Designing an antibody against ribonuclease P protein component 4

The target is ribonuclease P protein component 4 from Methanomassiliicoccales: MAKRRVTKKAASRIAEERMSALAEMSKTAARNGMDERAVRYVFIARMISQKTRTPMPEGFRFCKKCNTPFIPGRNCRVRLSGGRIVTTCERCNSVKRMPYSVER

The starting antibody Fv has these heavy and light variable domains: VH: QVQLVESGGGVVQPGRSLRLSCAASGFTLSNDEMHWVRQAPGKGLEWVAIILMGGSYKYYADSVKGRFTISRDNSKNTLHLQMNSLRAEDTAIYYCARETDPDGSPGGPAAGLVWGQGTTVTVSS VL: QSVLTQPPSVSEAPRQRVTISCSGSSSFIFPDMINWYQQFPGKAPKLLIYYKSSSPSGVSDRFSGSKSGTSASLAISGLQSEDEAYYYCAAEEIFSFSIVFGGGTKLTVL

The site is mostly helical. It mixes hydrophobic and aromatic target residues, such as Ile14, Met25, Tyr41 and Met47, with charged ones, such as Arg18, Glu36, Arg37 and Arg40. Antibody residues are marked heavy or light and numbered sequentially along each chain. Every structure and every change in binding described here comes from computation, and none has been measured. Each candidate is made from the running best, initially the starting design, and compared with it.

1. Problem: What does mutating heavy Gly104 to Phe in CDR-H3 do? Solution: The candidate ranks lower, and the starting design stays. A bulky ring replaces the most flexible residue, but neither antibody is placed reliably on the target, so there are no contacts to explain the result.

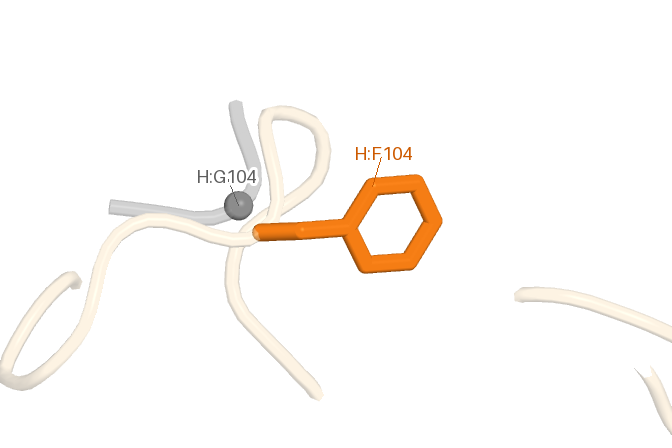
Heavy Gly104 to Phe is shown with old in gray and new in orange; target residues, blue in close-ups, are too distant to appear here. In every panel, a dashed line is a polar contact in that particular model; only those that persist from model to model count as bonds in the text.

2. Problem: How does heavy Glu33 to Tyr, in CDR-H1, fare? Solution: It is computed to be unfavorable and is dropped. The mutation trades a negative charge for an aromatic ring. With the binding mode uncertain both before and after, the cause remains open.

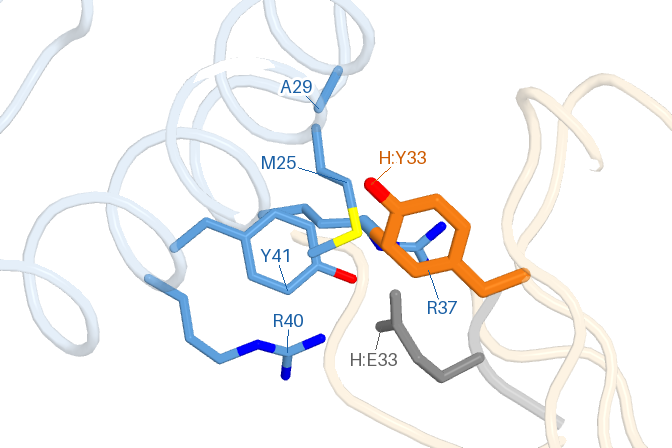
Heavy Glu33 to Tyr is shown with target Met25, Ala29, Arg37, Arg40 and Tyr41.

3. Problem: What follows from light Phe95 to Leu in CDR-L3? Solution: A predicted gain makes this the running best. The complex now has a credible arrangement, in which light Leu95 rests against target Ile14 and Ala15 while its backbone hydrogen-bonds to target Arg18. The smaller, branched side chain may fit this helical surface better than a rigid ring.

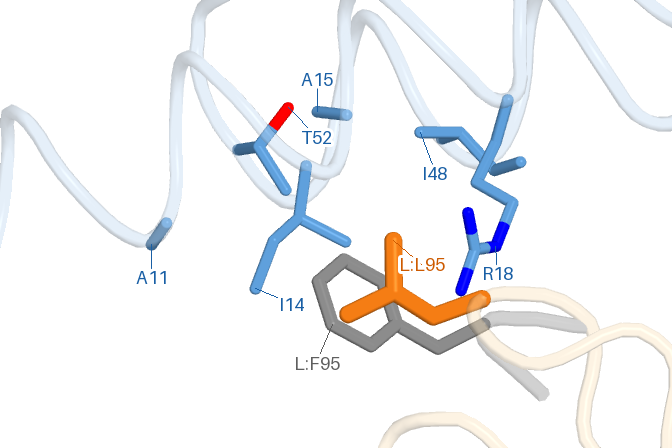
Light Phe95 to Leu is shown with target Ala11, Ile14, Ala15 and Arg18.

4. Problem: And next door, light Ile94 to Phe? Solution: The ranking is essentially unchanged, so Ile stays. Light Ile94 lies against target Ile44, Met47 and Ile48, whereas Phe keeps only Ile44. Both side chains are hydrophobic, and the narrower contact carries no clear cost.

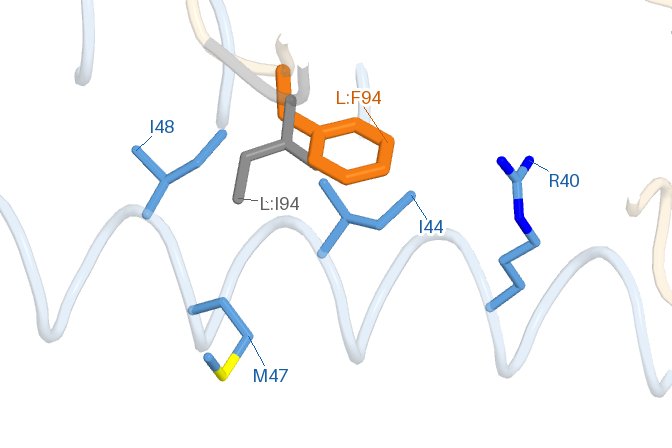
Light Ile94 to Phe appears beside target Arg40, Ile44, Met47 and Ile48.

5. Problem: With light Leu95 in place, what does heavy Gly104 to Phe do? Solution: It brings a large predicted loss and is discarded. The glycine has no consistent target partner, yet with Phe the complex can no longer be modelled reliably. Perhaps this version of the loop needs glycine's flexibility.

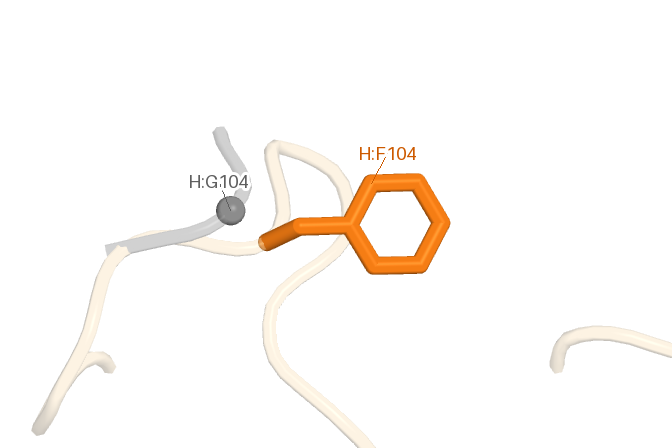
Heavy Gly104 to Phe appears with no target residue near enough to draw.

6. Problem: What comes of light Ser96 to Tyr in CDR-L3? Solution: It ranks higher and is carried forward. Serine only grazes target Arg18, while the longer tyrosine also brushes target Arg4, Val6 and Ile14. Elsewhere, heavy Tyr57 stops packing against target Glu24. The wider reach may help, though such faint contacts are a thin explanation.

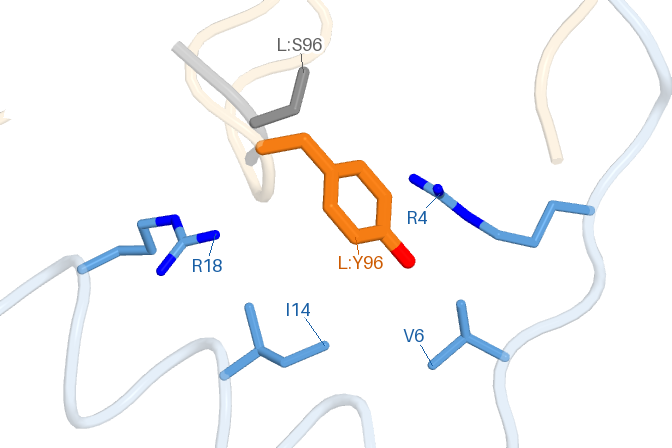
Light Ser96 to Tyr is drawn with target Arg4, Val6, Ile14 and Arg18.

7. Problem: Now that light Tyr96 is present, how does heavy Gly104 to Phe fare? Solution: It is computed to be strongly unfavorable, and Gly stays. Glycine lightly touches target Glu36, but the ring finds no lasting partner. The surrounding loop, as it stands, seems unable to present it to the target.

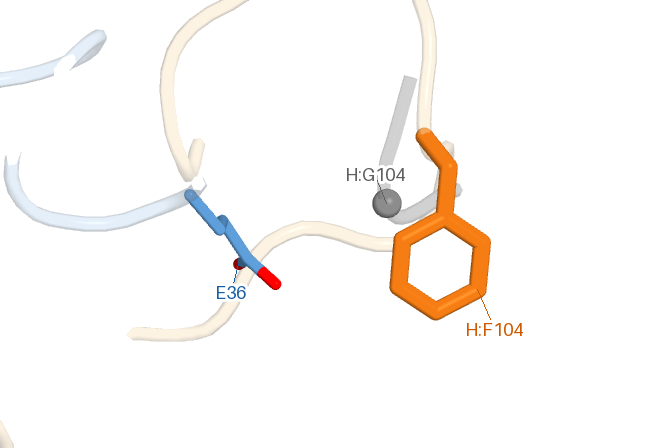
Heavy Gly104 to Phe is shown near target Glu36, with the old binder laid onto the new pose.

8. Problem: What happens on combining heavy Ala110 to Gln (CDR-H3), light Ser27 to Gln (CDR-L1), light Tyr51 to Gln (CDR-L2) and light Leu95 to Asp (CDR-L3)? Solution: The candidate ranks far lower, and none is kept. Beforehand, heavy Ala110 and light Tyr51 graze target Arg40, the light Ser27 backbone hydrogen-bonds to target Lys51, and light Leu95 covers target Ile14 and Ala15. Afterward, no dependable placement remains. A carboxylate on that hydrophobic patch is a plausible cause, but no mutation is isolated.

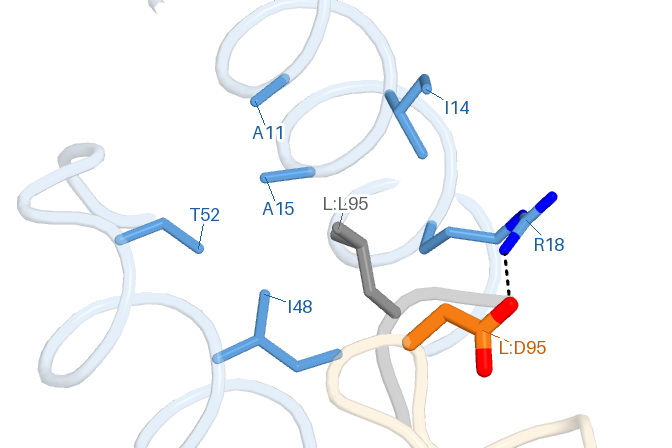
Light Leu95 to Asp is shown with target Ala11, Ile14, Ala15 and Arg18.

9. Problem: What about heavy Met53 to Trp in CDR-H2, together with light Tyr51 to Asp, light Ile94 to Lys and light Phe97 to Tyr? Solution: The predicted loss is large, and the set is dropped. Heavy Trp53 adds target Thr28 and Arg37 to methionine's contacts, but light Asp51 loses the faint touch on target Arg40, and light Tyr97 loses target Leu22. Light Lys94 gives up target Met47 and Ile48 and brings a positive charge near target Arg40. Repulsion and lost hydrophobic packing may both contribute, though their shares cannot be separated.

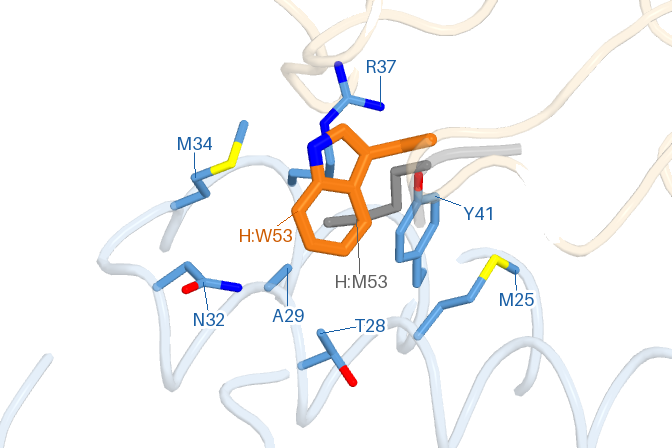
Heavy Met53 to Trp appears among target Thr28, Ala29, Met34, Arg37 and Tyr41.

10. Problem: How does heavy Met53 to Val do on its own? Solution: It ranks lower, so Met remains. Methionine nestles against target Ala29, Met34 and Tyr41, whereas valine merely skims target Met25 and Tyr41. The hydrogen bond from heavy Tyr57 to target Glu24 also goes. Valine is probably too short to fill this space.

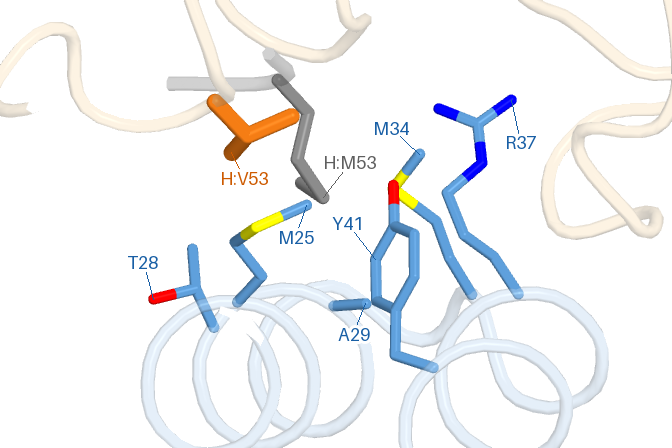
Heavy Met53 to Val appears among target Met25, Ala29, Met34 and Tyr41.

11. Problem: What is the effect of heavy Tyr59 to Asp in CDR-H2? Solution: A large predicted loss leaves Tyr in place. The ring lies against target Arg18, and Asp forms a salt bridge with it instead. Heavy Tyr57 also loses its hydrogen bond to target Glu24, and light Ile94 leaves target Ile44. The salt bridge, which competes with water, apparently cannot repay these losses.

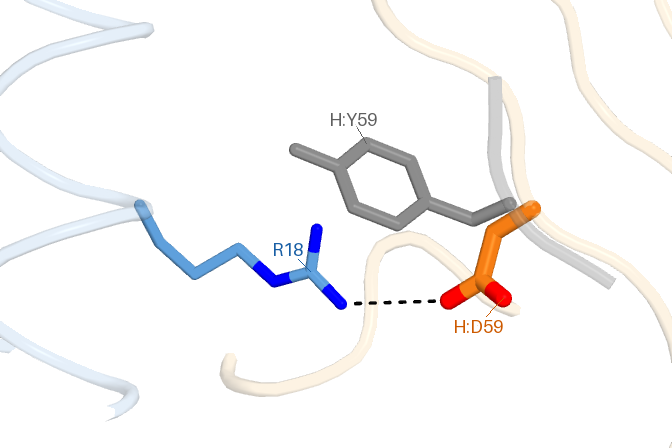
Heavy Tyr59 to Asp is drawn beside target Arg18.

12. Problem: In the same loop, what does heavy Leu52 to Phe do? Solution: It is computed to be favorable and joins the running best. Phe keeps leucine's contact with target Met25 and reaches target Tyr41, while heavy Tyr57 also settles on Met25. Fuller aromatic packing probably explains the gain. Heavy Tyr57 again loses its hydrogen bond to target Glu24, so that bond appears dispensable.

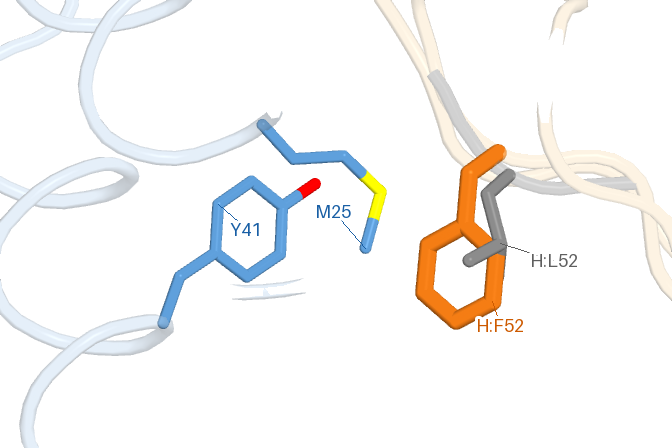
Heavy Leu52 to Phe is drawn with target Met25 and Tyr41.

13. Problem: Where does heavy Asn31 to Tyr, in CDR-H1, rank? Solution: About level with the running best, which keeps Asn. Both residues lean on target Met34. Tyr adds a backbone hydrogen bond to target Arg37, but this does not use the ring and brings no clear benefit.

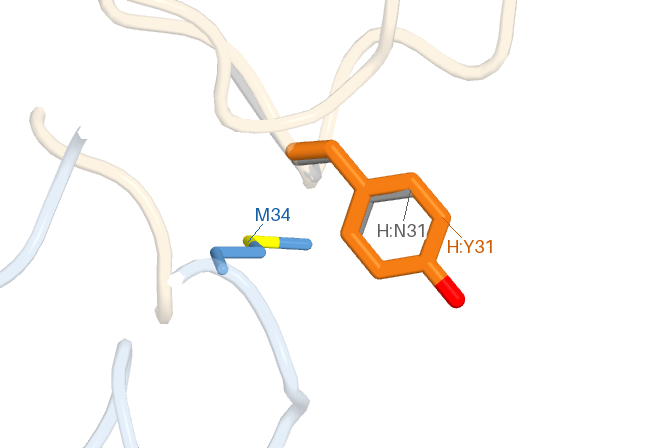
Heavy Asn31 to Tyr is shown beside target Met34.

14. Problem: What results from light Phe97 to Trp in CDR-L3? Solution: The candidate ranks far lower and is set aside. Either ring sits against target Arg18 and Leu22. Meanwhile, heavy Pro109 exchanges packing against target Glu36 for a backbone hydrogen bond to target Arg40. These contacts do not explain so large a drop, although the bigger ring may fit poorly.

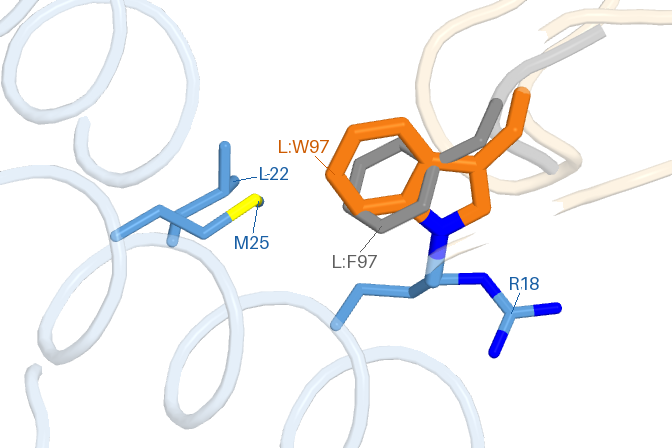
Light Phe97 to Trp is shown with target Arg18, Leu22 and Met25.

15. Problem: How does heavy Asp32 to Tyr in CDR-H1 compare? Solution: Predicted binding hardly changes, and Asp is retained. Its salt bridge with target Arg37 gives way to a glancing contact. The antibody shifts, bringing heavy Pro102 against target Glu36, Arg37 and Arg40 as heavy Pro109 leaves Glu36. The new packing may offset what is lost.

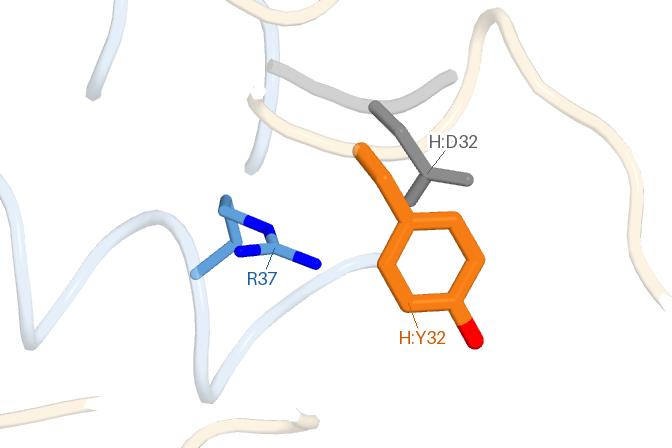
Heavy Asp32 to Tyr appears beside target Arg37.

16. Problem: What if heavy Tyr59 is mutated to Val? Solution: This is a predicted loss, so Tyr stays. Tyrosine by now hydrogen-bonds to target Glu17 as well as lying against target Arg18, while valine scarcely reaches Arg18. Heavy Tyr57 gains a hydrogen bond to that arginine but leaves target Met25. Together with the Asp result, this suggests that the position needs tyrosine's reach and broad face.

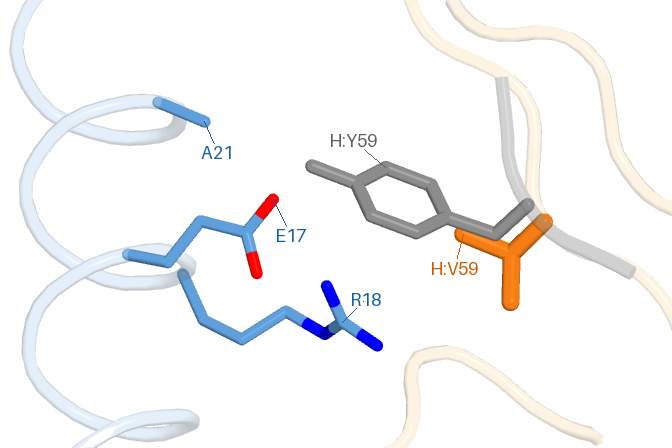
Heavy Tyr59 to Val appears with target Glu17, Arg18 and Ala21.

17. Problem: What do heavy Asp101 to Pro, Asp103 to Thr, Gly104 to Phe and Gly107 to Pro do together in CDR-H3? Solution: They are computed to be favorable, and all are carried forward. Heavy positions 101, 103 and 104 start without stable partners. Now heavy Phe104 lies against target Asp35, Glu36, Val39 and Arg91, while heavy Pro101 and Thr103 brush target Arg37 and Glu36, respectively. Heavy Pro107 grazes target Val39, giving up glycine's backbone hydrogen bond with target Arg37. Heavy Pro102 gains packing on target Glu36, Arg37 and Arg40, and heavy Pro109 leaves Glu36. The prolines may shape the loop to present a ring that is unfavorable when introduced alone, but the credit belongs to the whole set.

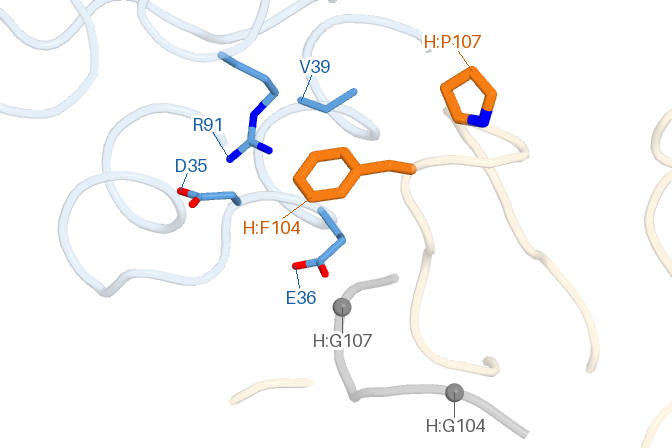
Heavy Gly104 to Phe and Gly107 to Pro are shown with target Asp35, Glu36, Val39 and Arg91, with the old binder laid onto the new pose.

18. Problem: In this setting, what does light Ile94 to Phe do? Solution: It ranks about the same, and Ile is kept. Isoleucine contacts target Met47 and Ile48, and Phe adds target Phe43 and Ile44. However, light Met33 loses target Met47, so the packing may simply be redistributed.

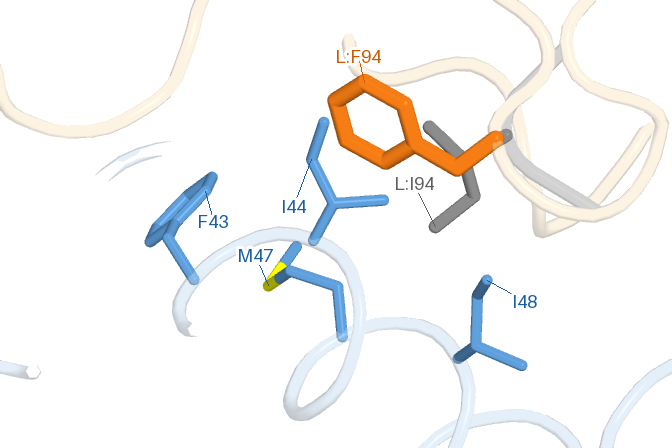
Light Ile94 to Phe is drawn with target Phe43, Ile44, Met47 and Ile48.

The overall best is candidate 17, which ranks far above the start and has a confidently predicted interface. It carries light Leu95 and Tyr96 with heavy Phe52, Pro101, Thr103, Phe104 and Pro107.

Its sequence is: VH: QVQLVESGGGVVQPGRSLRLSCAASGFTLSNDEMHWVRQAPGKGLEWVAIIFMGGSYKYYADSVKGRFTISRDNSKNTLHLQMNSLRAEDTAIYYCARETPPTFSPPGPAAGLVWGQGTTVTVSS VL: QSVLTQPPSVSEAPRQRVTISCSGSSSFIFPDMINWYQQFPGKAPKLLIYYKSSSPSGVSDRFSGSKSGTSASLAISGLQSEDEAYYYCAAEEILYFSIVFGGGTKLTVL

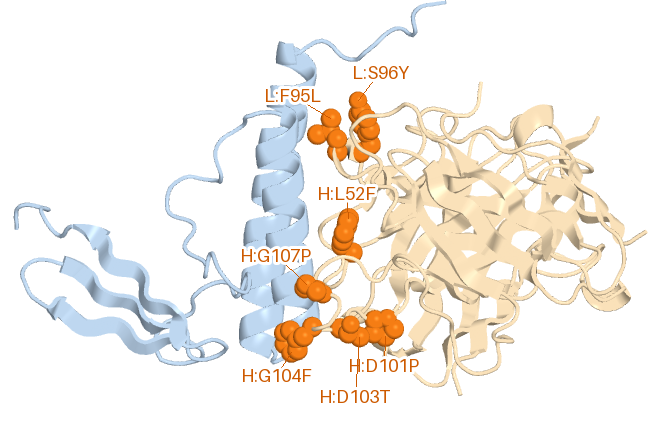
The whole complex shows the target in pale blue and the antibody in pale orange, with side chains that differ from the start as orange spheres.

What, then, does this target want? The predictions favor well-fitted hydrophobic side chains along its helices. On the light chain, that means Leu95 against target Ala11, Ile14 and Ala15, Phe97 against target Arg18 and Leu22, and Ile or Phe at 94 against the target helix bearing Ile44 and Met47. Light Tyr96 is preferred to serine despite its faint contacts. On the heavy chain, they favor aromatic Phe52 and long Met53 around target Tyr41, Tyr59 along target Glu17 and Arg18, and Phe104 near target Val39, the last only within the remodelled, proline-rich loop.

Acidic side chains complete the modelled interface. Heavy Asp32 and Glu33 pair with target Arg37, while heavy Glu33, heavy Glu99 and light Glu92 pair with target Arg40, although heavy position 32 also tolerates Tyr.

The predictions argue against shortening heavy Met53 or Tyr59, even in exchange for a salt bridge at 59, and against Tyr at heavy 33, Trp at light 97, or Phe at heavy 104 in the original loop. More tentatively, since those mutations come in groups, they also disfavor charges at light 94 and 95, where the target offers hydrophobic surface.